Substitutions in a nanobody designed against Arundo donax Tpk1

The surface of Tpk1 covered by the starting nanobody consisted of neighbouring strands and their connecting loop, presenting hydrophobic side chains, histidines and an exposed backbone edge. All structures and binding effects described here were predicted computationally and are not experimental findings.

Target: MGNINVLHLFPNVKIVLLSDDCLIFLLPKTHRHEIHIERLVEGPHCGLIPIGMPSTGTTATGLRWNLDNASMSYGGLISTSNIVEEDTVTITSDSDLIWTISLRN

Starting binder: QVQLVETGGGLVQTGGSLRLSCKASGRTSSLKDMGWFRQAPGKERDFVAKIIFFPRILTYADSVKGRFTISRDNASNMVYLLMNNLKPEDTAVYYCAARLSIDENIDHPKYYDYWGQGTQVTVSS

The predicted pose of the binder on its target:
């Protein structure tokens, strides 16, 4: 049984959920995001989850499995088992996304 | 309290570059992000770019992505906005902004706690 607690967040309601094992952060759709990875604290496991609406175009770089204008939905593609490969991850999307990343020690 | 002071505005031709600076002073250790907004005459104050201190995330409005770069010098509490390939549509008063909370992570002026007085950027055709 998966223990991923995927929350249905509206864009204006929930923001950052911090737990002992991961960082969860909202990325609003209207912007371009550059995530600068703190390798001593963050990673390597990460994920992107669309919220509110499915994505018809998500582009993400700096990951082991990059996305190139990919469609994402809860019943289709969701990038919940990705790996940070670069020090900087870039993300743009037509949907609000949740960024998740594992926390080290 | 926190005080924000912008510098670096001015007149520049289309295609040119400017670098804005924002110095934060006072009780700055509680700040969670700093960023830039701009206001053209007759328009609302619009988001330009921000840097969240942790997690370290740089965020840009679509209208400036690829042309503007935000950066921070943690030691001096300086945030910079490097603006390249400027267009007449970039003409506005640019405001530095900072906030104590990113719980909502909404890039609207009402969610920012501290503001500078603004610096004029004018891009001539």
């Amino acid at each position: 049984m998966g223990n991923i607690n995927v929350l249905h967040l509206f864009p204006n309601v929930k923001i950052v959920l911090l737990s002992d094992d991961c960082l969860i952060f909202l990325l609003p759709k209207t912007h371009r995001h550059e995530i600068h990875i703190e390798r001593l604290v963050e990673g390597p496991h990460c994920g992107l989850i669309p919220i509110g609406m499915p994505s018809t175009g998500t582009t993400a770089t700096g990951l082991r499995w990059n996305l190139d204008n990919a469609s994402m939905s809860y019943g289709g593609l969701i990038s919940t088992s990705n790996i940070v490969e670069e020090d900087t991850v870039t993300i743009t999307s037509d949907s609000d996304l949740i960024w998740t990343i594992s926390l080290r020690n | 309290q926190v005080q924000l002071v912008e510098t670096g505005g001015g007149l520049v031709q289309t295609g040119g570059s400017l670098r804005l600076s924002c110095k934060a002073s006072g009780r700055t250790s509680s700040l969670k992000d700093m960023g830039w907004f701009r206001q053209a005459p007759g328009k609302e104050r619009d988001f330009v770019a921000k840097i969240i201190f942790f997690p370290r995330i740089l965020t840009y409005a679509d209208s400036v992505k690829g042309r503007f770069t935000i950066s921070r010098d943690n030691a001096s509490n300086m945030v910079y906005l490097l603006m390249n390939n400027l267009k007449p549509e970039d003409t506005a008063v640019y405001y530095c902004a900072a906030r104590l909370s990113i719980d909502e992570n909404i890039d609207h002026p009402k969610y920012y706690d501290y503001w500078g007085q603004g610096t004029q950027v004018t891009v001539s055709s």

Numbering is sequential along each chain and follows no antibody scheme. Binder CDR2 ran alongside the target edge, with R56, L58 and framework Y60 forming backbone hydrogen bonds to target H36, E34 and R32, respectively. Side chains from CDR2 and CDR3 converged on target F25.

(1) P55->L/L58->A altered CDR2, where P55 lay against target L23 and F25, and L58 against target H36. The variant was predicted to bind far less strongly than the starting design, which remained the running best. No reliable binding geometry emerged. Losing proline's backbone constraint or leucine's cover of the histidine could have been responsible.

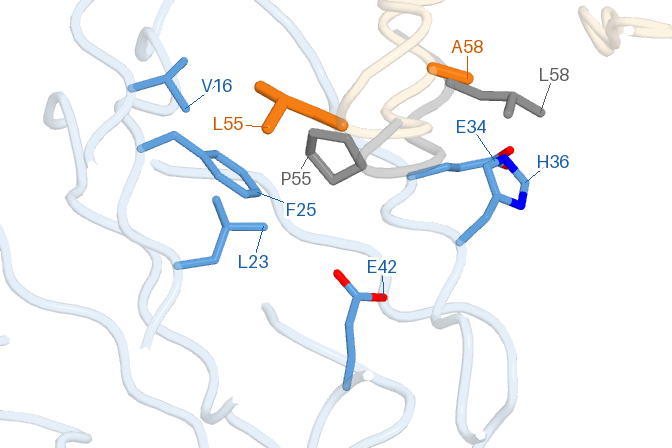
P55->L/L58->A near target L23, F25 and H36, with old side chains gray, new ones orange and target residues blue. In every panel, a dashed line is a polar contact in that particular model; some don't hold up in repeat predictions, and the text doesn't count them.

(2) I57->P/D103->N/I106->A replaced a CDR2 isoleucine touching target F25 and I35, and two CDR3 residues without steady contacts. The predicted effect on target engagement was a large reduction. The binder could not be placed confidently. Proline lacks an amide hydrogen and may have distorted the paired strand.

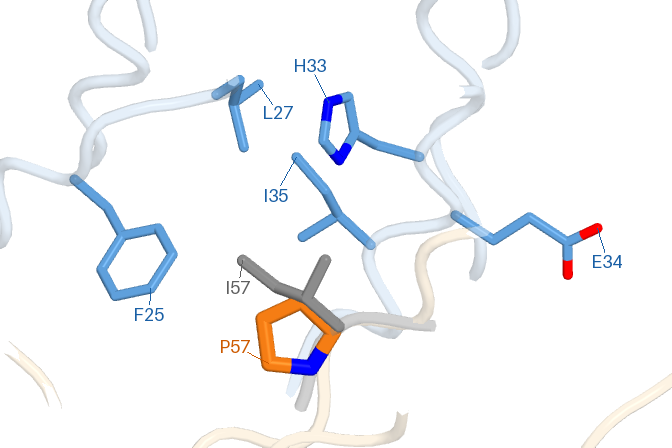
I57->P near target F25 and I35, overlaid on the earlier pose.

(3) P55->N/L58->S/E104->D changed the residues resting on target L23, F25 and H36, plus a CDR3 glutamate that grazed target L26. These substitutions brought a steep decline in predicted binding, with no dependable pose. Small polar side chains probably covered the hydrophobic patch and histidine ring poorly.

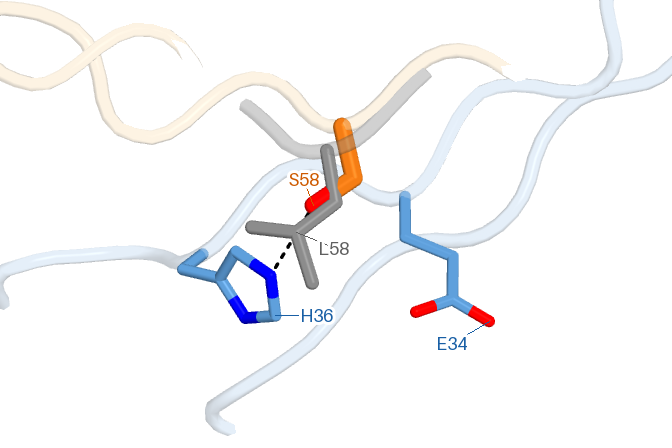
L58->S beside target E34 and H36.

(4) I52->V/I57->T/L58->V/D107->Q shortened CDR2 side chains contacting target F25, I35 and H36, and replaced an aspartate hydrogen-bonded to target H31. Modelled engagement faded sharply, and the binding arrangement was uncertain. Reduced hydrophobic packing was a plausible cause, though no substitution was isolated.

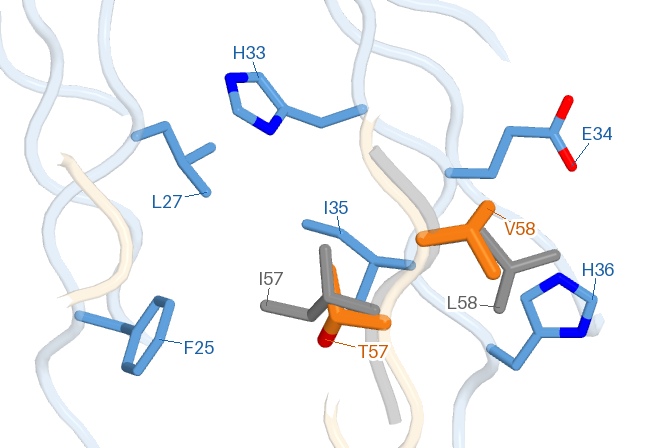
I57->T/L58->V near target F25, I35 and H36, overlaid on the earlier pose.

(5) L58->N/E104->F exchanged the leucine on target H36 and the glutamate at the fringe of target L26. Incorporating the pair raised predicted affinity, and this variant became the running best. N58 kept the backbone bond to target E34 and hydrogen-bonded to H36, a suitable partner for an amide. F104 made no steady contact, so the contacts left its contribution unexplained.

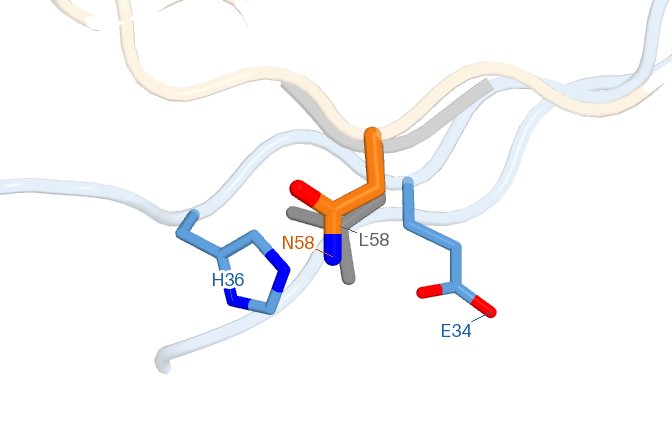
L58->N beside target E34 and H36.

(6) N58->L/F104->K replaced the asparagine bonded to target H36 and the non-contacting phenylalanine. The variant was predicted to bind less strongly than the running best. L58 again rested on target H36, K104 only brushed target L26, and binder F54 picked up target L23. The decline could have reflected the lost hydrogen bond, the lost aromatic ring or both.

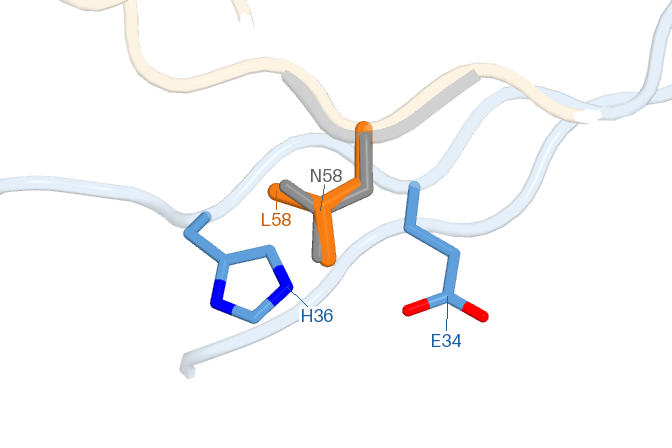
N58->L beside target E34 and H36.

(7) T59->Y/F104->Y changed a CDR2 threonine that touched target H31 and hydrogen-bonded to H33, along with the non-contacting F104. The computed effect on engagement was a large loss, and no credible complex formed. Tyrosine was probably too bulky to place its hydroxyl where threonine's had been.

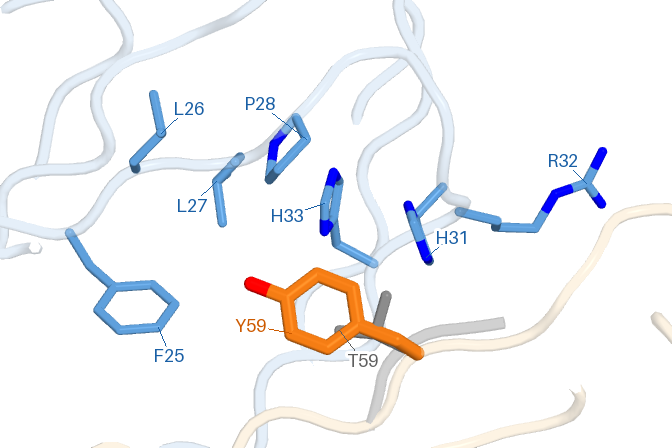
T59->Y near target H31, R32 and H33.

(8) P55->Q/F104->L replaced the proline on target L23 and F25, and F104, which still lacked a steady partner. A steep fall in predicted binding followed, leaving the pose unresolved. A flexible glutamine may have supplied neither proline's loop shape nor its compact nonpolar surface.

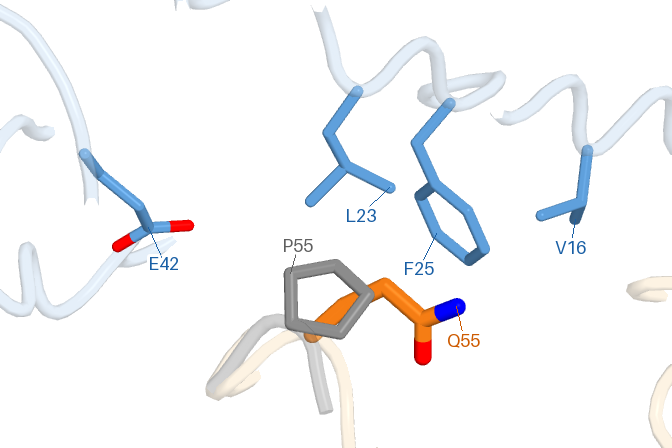
P55->Q near target L23 and F25.

(9) R56->K/I102->V/D103->N/I106->F changed the arginine on target H36, a CDR3 isoleucine on target F25 and two non-contacting residues. Modelled engagement strengthened, making this the running best. K56 retained the H36 contacts and formed a salt bridge with target E38, while F106 reached target F10 and L26. Binder F54 also met target E38 and E42; V102 and N103 had no steady contacts. Charge pairing and added aromatic packing may each have helped.

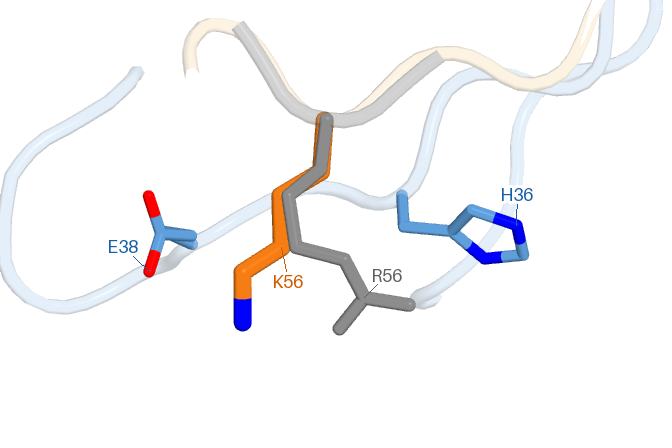
R56->K beside target H36 and E38.

(10) F54->Y/I57->R/N105->V/D107->E altered F54, on target E38, V41 and E42; I57, on target F25 and I35; and the residues hydrogen-bonded to the target's L26 backbone and H31. Incorporating them greatly reduced predicted affinity, and no trustworthy pose was obtained. A charged arginine in the hydrophobic patch was one likely liability.

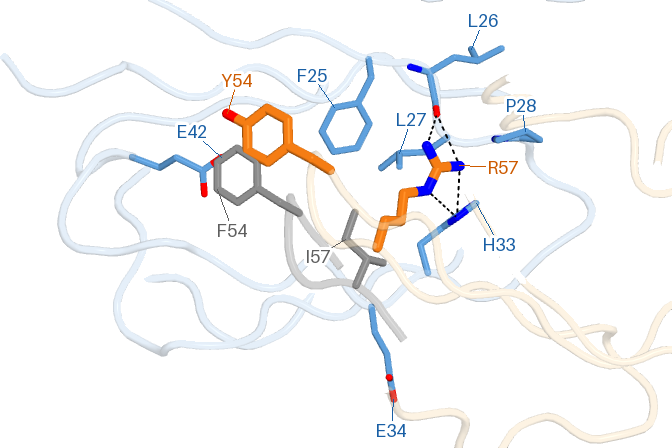
F54->Y/I57->R near target F25, H33 and E42.

(11) F53->L/P55->I/K56->G/F106->V replaced the non-contacting F53, the proline on target L23 and F25, the lysine paired with target E38 and the ring on target F10 and L26. The variant was predicted to bind far less strongly than the running best, without a settled orientation. Removing proline while adding glycine may have loosened CDR2, compounding the loss of side-chain contacts.

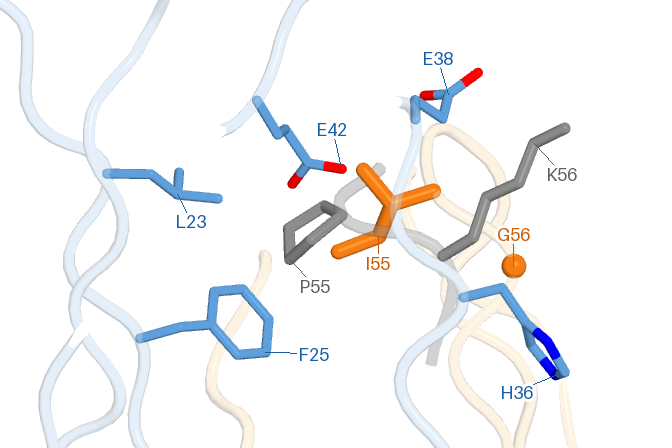
P55->I/K56->G near target L23, F25 and E38, overlaid on the earlier pose.

(12) F54->Y/N58->T/N105->I changed the ring on target E38, V41 and E42; N58, now holding only its backbone bond to target E34; and N105, which touched target F25 and bonded to the L26 backbone. The predicted effect was a large reduction in engagement. T58 hydrogen-bonded to target E34 and H36, but Y54 only skimmed L23 and E42, and I105 had no steady contact. The K56 salt bridge and F106's contact with target L26 also disappeared. These losses apparently outweighed the new bonds.

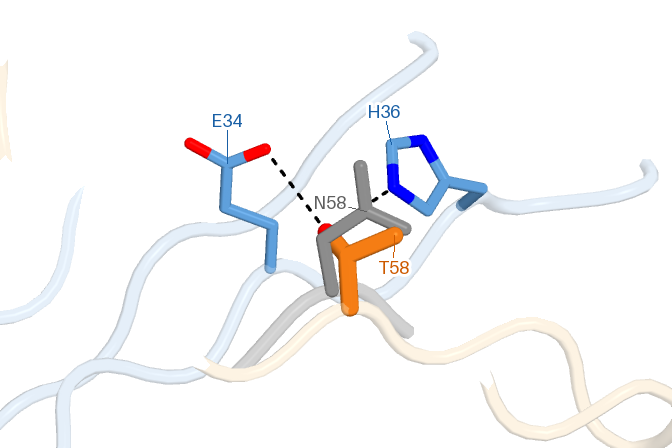
N58->T beside target E34 and H36.

(13) I57->L/N58->G replaced the isoleucine on target F25 and I35 and the asparagine backbone-paired with target E34. The result was a steep decline in predicted binding. L57 additionally reached target L27 and H33, G58 kept the backbone bond, and binder Y60 bonded to target E34. However, the pose shifted, separating binder I52 from target F25 and binder F54 from target E38 and E42. Altered branching or glycine's flexibility may have disturbed the fit.

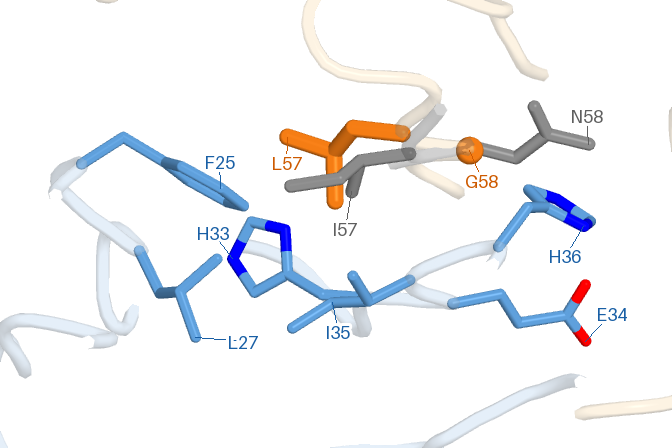
I57->L/N58->G near target F25, L27, E34 and I35.

(14) N58->F/H108->N/Y111->F changed the residue backbone-paired with target E34 and two CDR3 residues without steady contacts. Modelled engagement intensified, and the variant became the running best. F58 preserved the backbone bond and lay against target H36, while binder D107 added packing against target H31. N108 and F111 stayed clear of the target, and both F54 and K56 lost target E38. Aromatic contact with H36 may have helped, though it was not isolated; the salt bridge appeared dispensable.

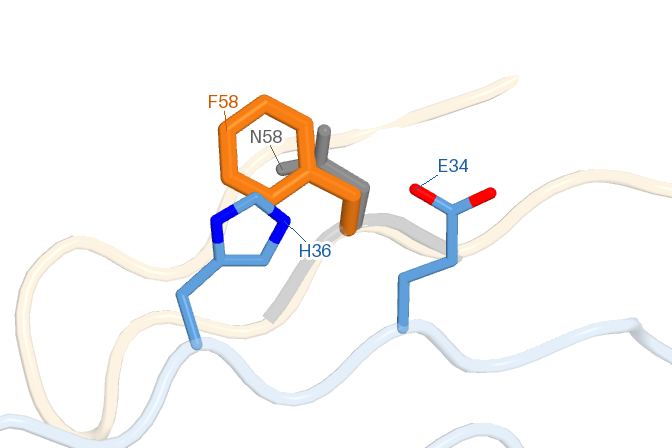
N58->F beside target E34 and H36.

(15) P55->H/I57->E/F58->V/N105->Y replaced the CDR2 residues covering target L23, F25, I35 and H36, plus N105, which now touched target F25 and P28 and hydrogen-bonded to H33. Incorporating these sharply lowered predicted affinity, and no reliable complex emerged. Burying glutamate against F25 and I35 would have been costly, among several possible causes.

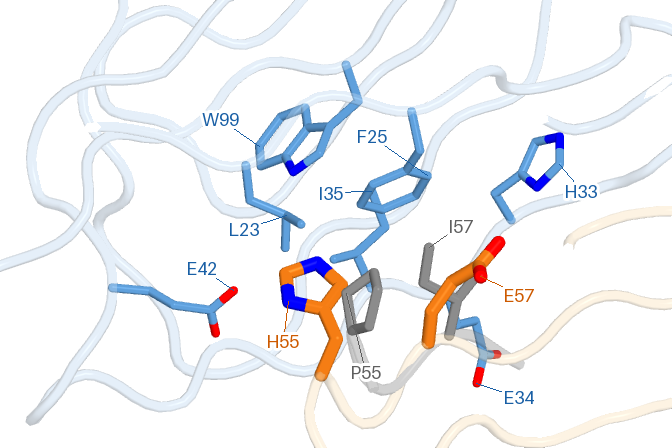
P55->H/I57->E near target L23, F25 and I35.

(16) T59->Y/N103->Y/N105->L replaced the threonine and asparagine hydrogen-bonded to target H33, plus N103, which lightly touched target F25. The variant was predicted to bind far less strongly than the running best and could not be positioned with confidence. As in variant 7, tyrosine may have crowded the histidines, and leucine could not replace N105's hydrogen bond.

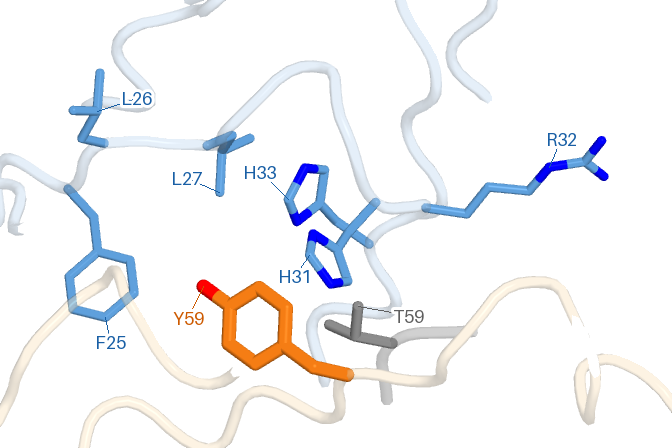
T59->Y near target H31 and H33.

(17) I57->N/F58->W changed the side chains on target F25 and I35 and on target H36, respectively. The computed effect on engagement was a large drop, with the pose undetermined. Asparagine probably suited the hydrophobic patch poorly, so tryptophan could not be judged separately.

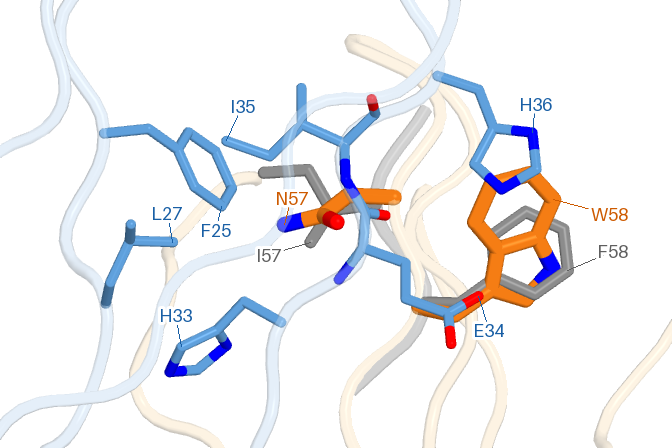
I57->N/F58->W near target F25, I35 and H36, overlaid on the earlier pose.

(18) P55->D/F104->N replaced the proline on target L23 and F25, and F104, which by now rested on target L9 and F25. Predicted binding declined steeply, and no convincing pose remained. Both substitutions put polar groups against nonpolar surface, probably weakening the enclosure of F25.

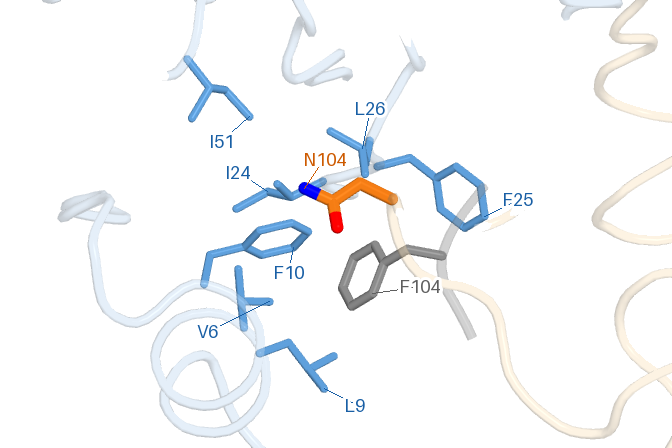
F104->N near target L9 and F25, overlaid on the earlier pose.

Variant 14 was the best overall, with a confidently modelled interface and predicted binding far better than at the start. It carried R56->K/L58->F/I102->V/D103->N/E104->F/I106->F/H108->N/Y111->F.

Final binder: QVQLVETGGGLVQTGGSLRLSCKASGRTSSLKDMGWFRQAPGKERDFVAKIIFFPKIFTYADSVKGRFTISRDNASNMVYLLMNNLKPEDTAVYYCAARLSVNFNFDNPKFYDYWGQGTQVTVSS

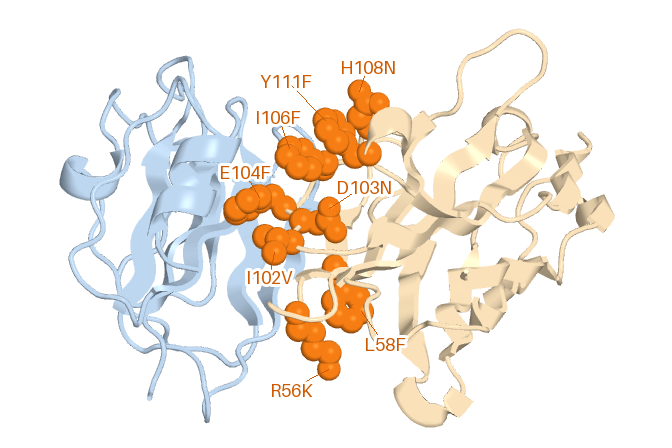
The final complex, with the target pale blue, the binder pale orange and side chains differing from the start as orange spheres.

The predictions favored a binder that paired its backbone with target R32, E34 and H36 and surrounded target F25 and its neighbours with nonpolar side chains: I52, F54, P55 and I57 from CDR2, and F104 and F106 from CDR3. Near target H31 and H33 they favored compact hydrogen-bonding residues, namely T59, N105 and D107. Positions 56 and 58 were more adaptable, with lysine at 56 and asparagine or phenylalanine at 58 appearing in improved variants. Changes to avoid were replacement of P55 or I57, even by other hydrophobic residues, tyrosine at 54 or 59, and loss of the N105 amide. Every variant with such a change fared far worse in the predictions, although each carried other substitutions that could have shared the blame.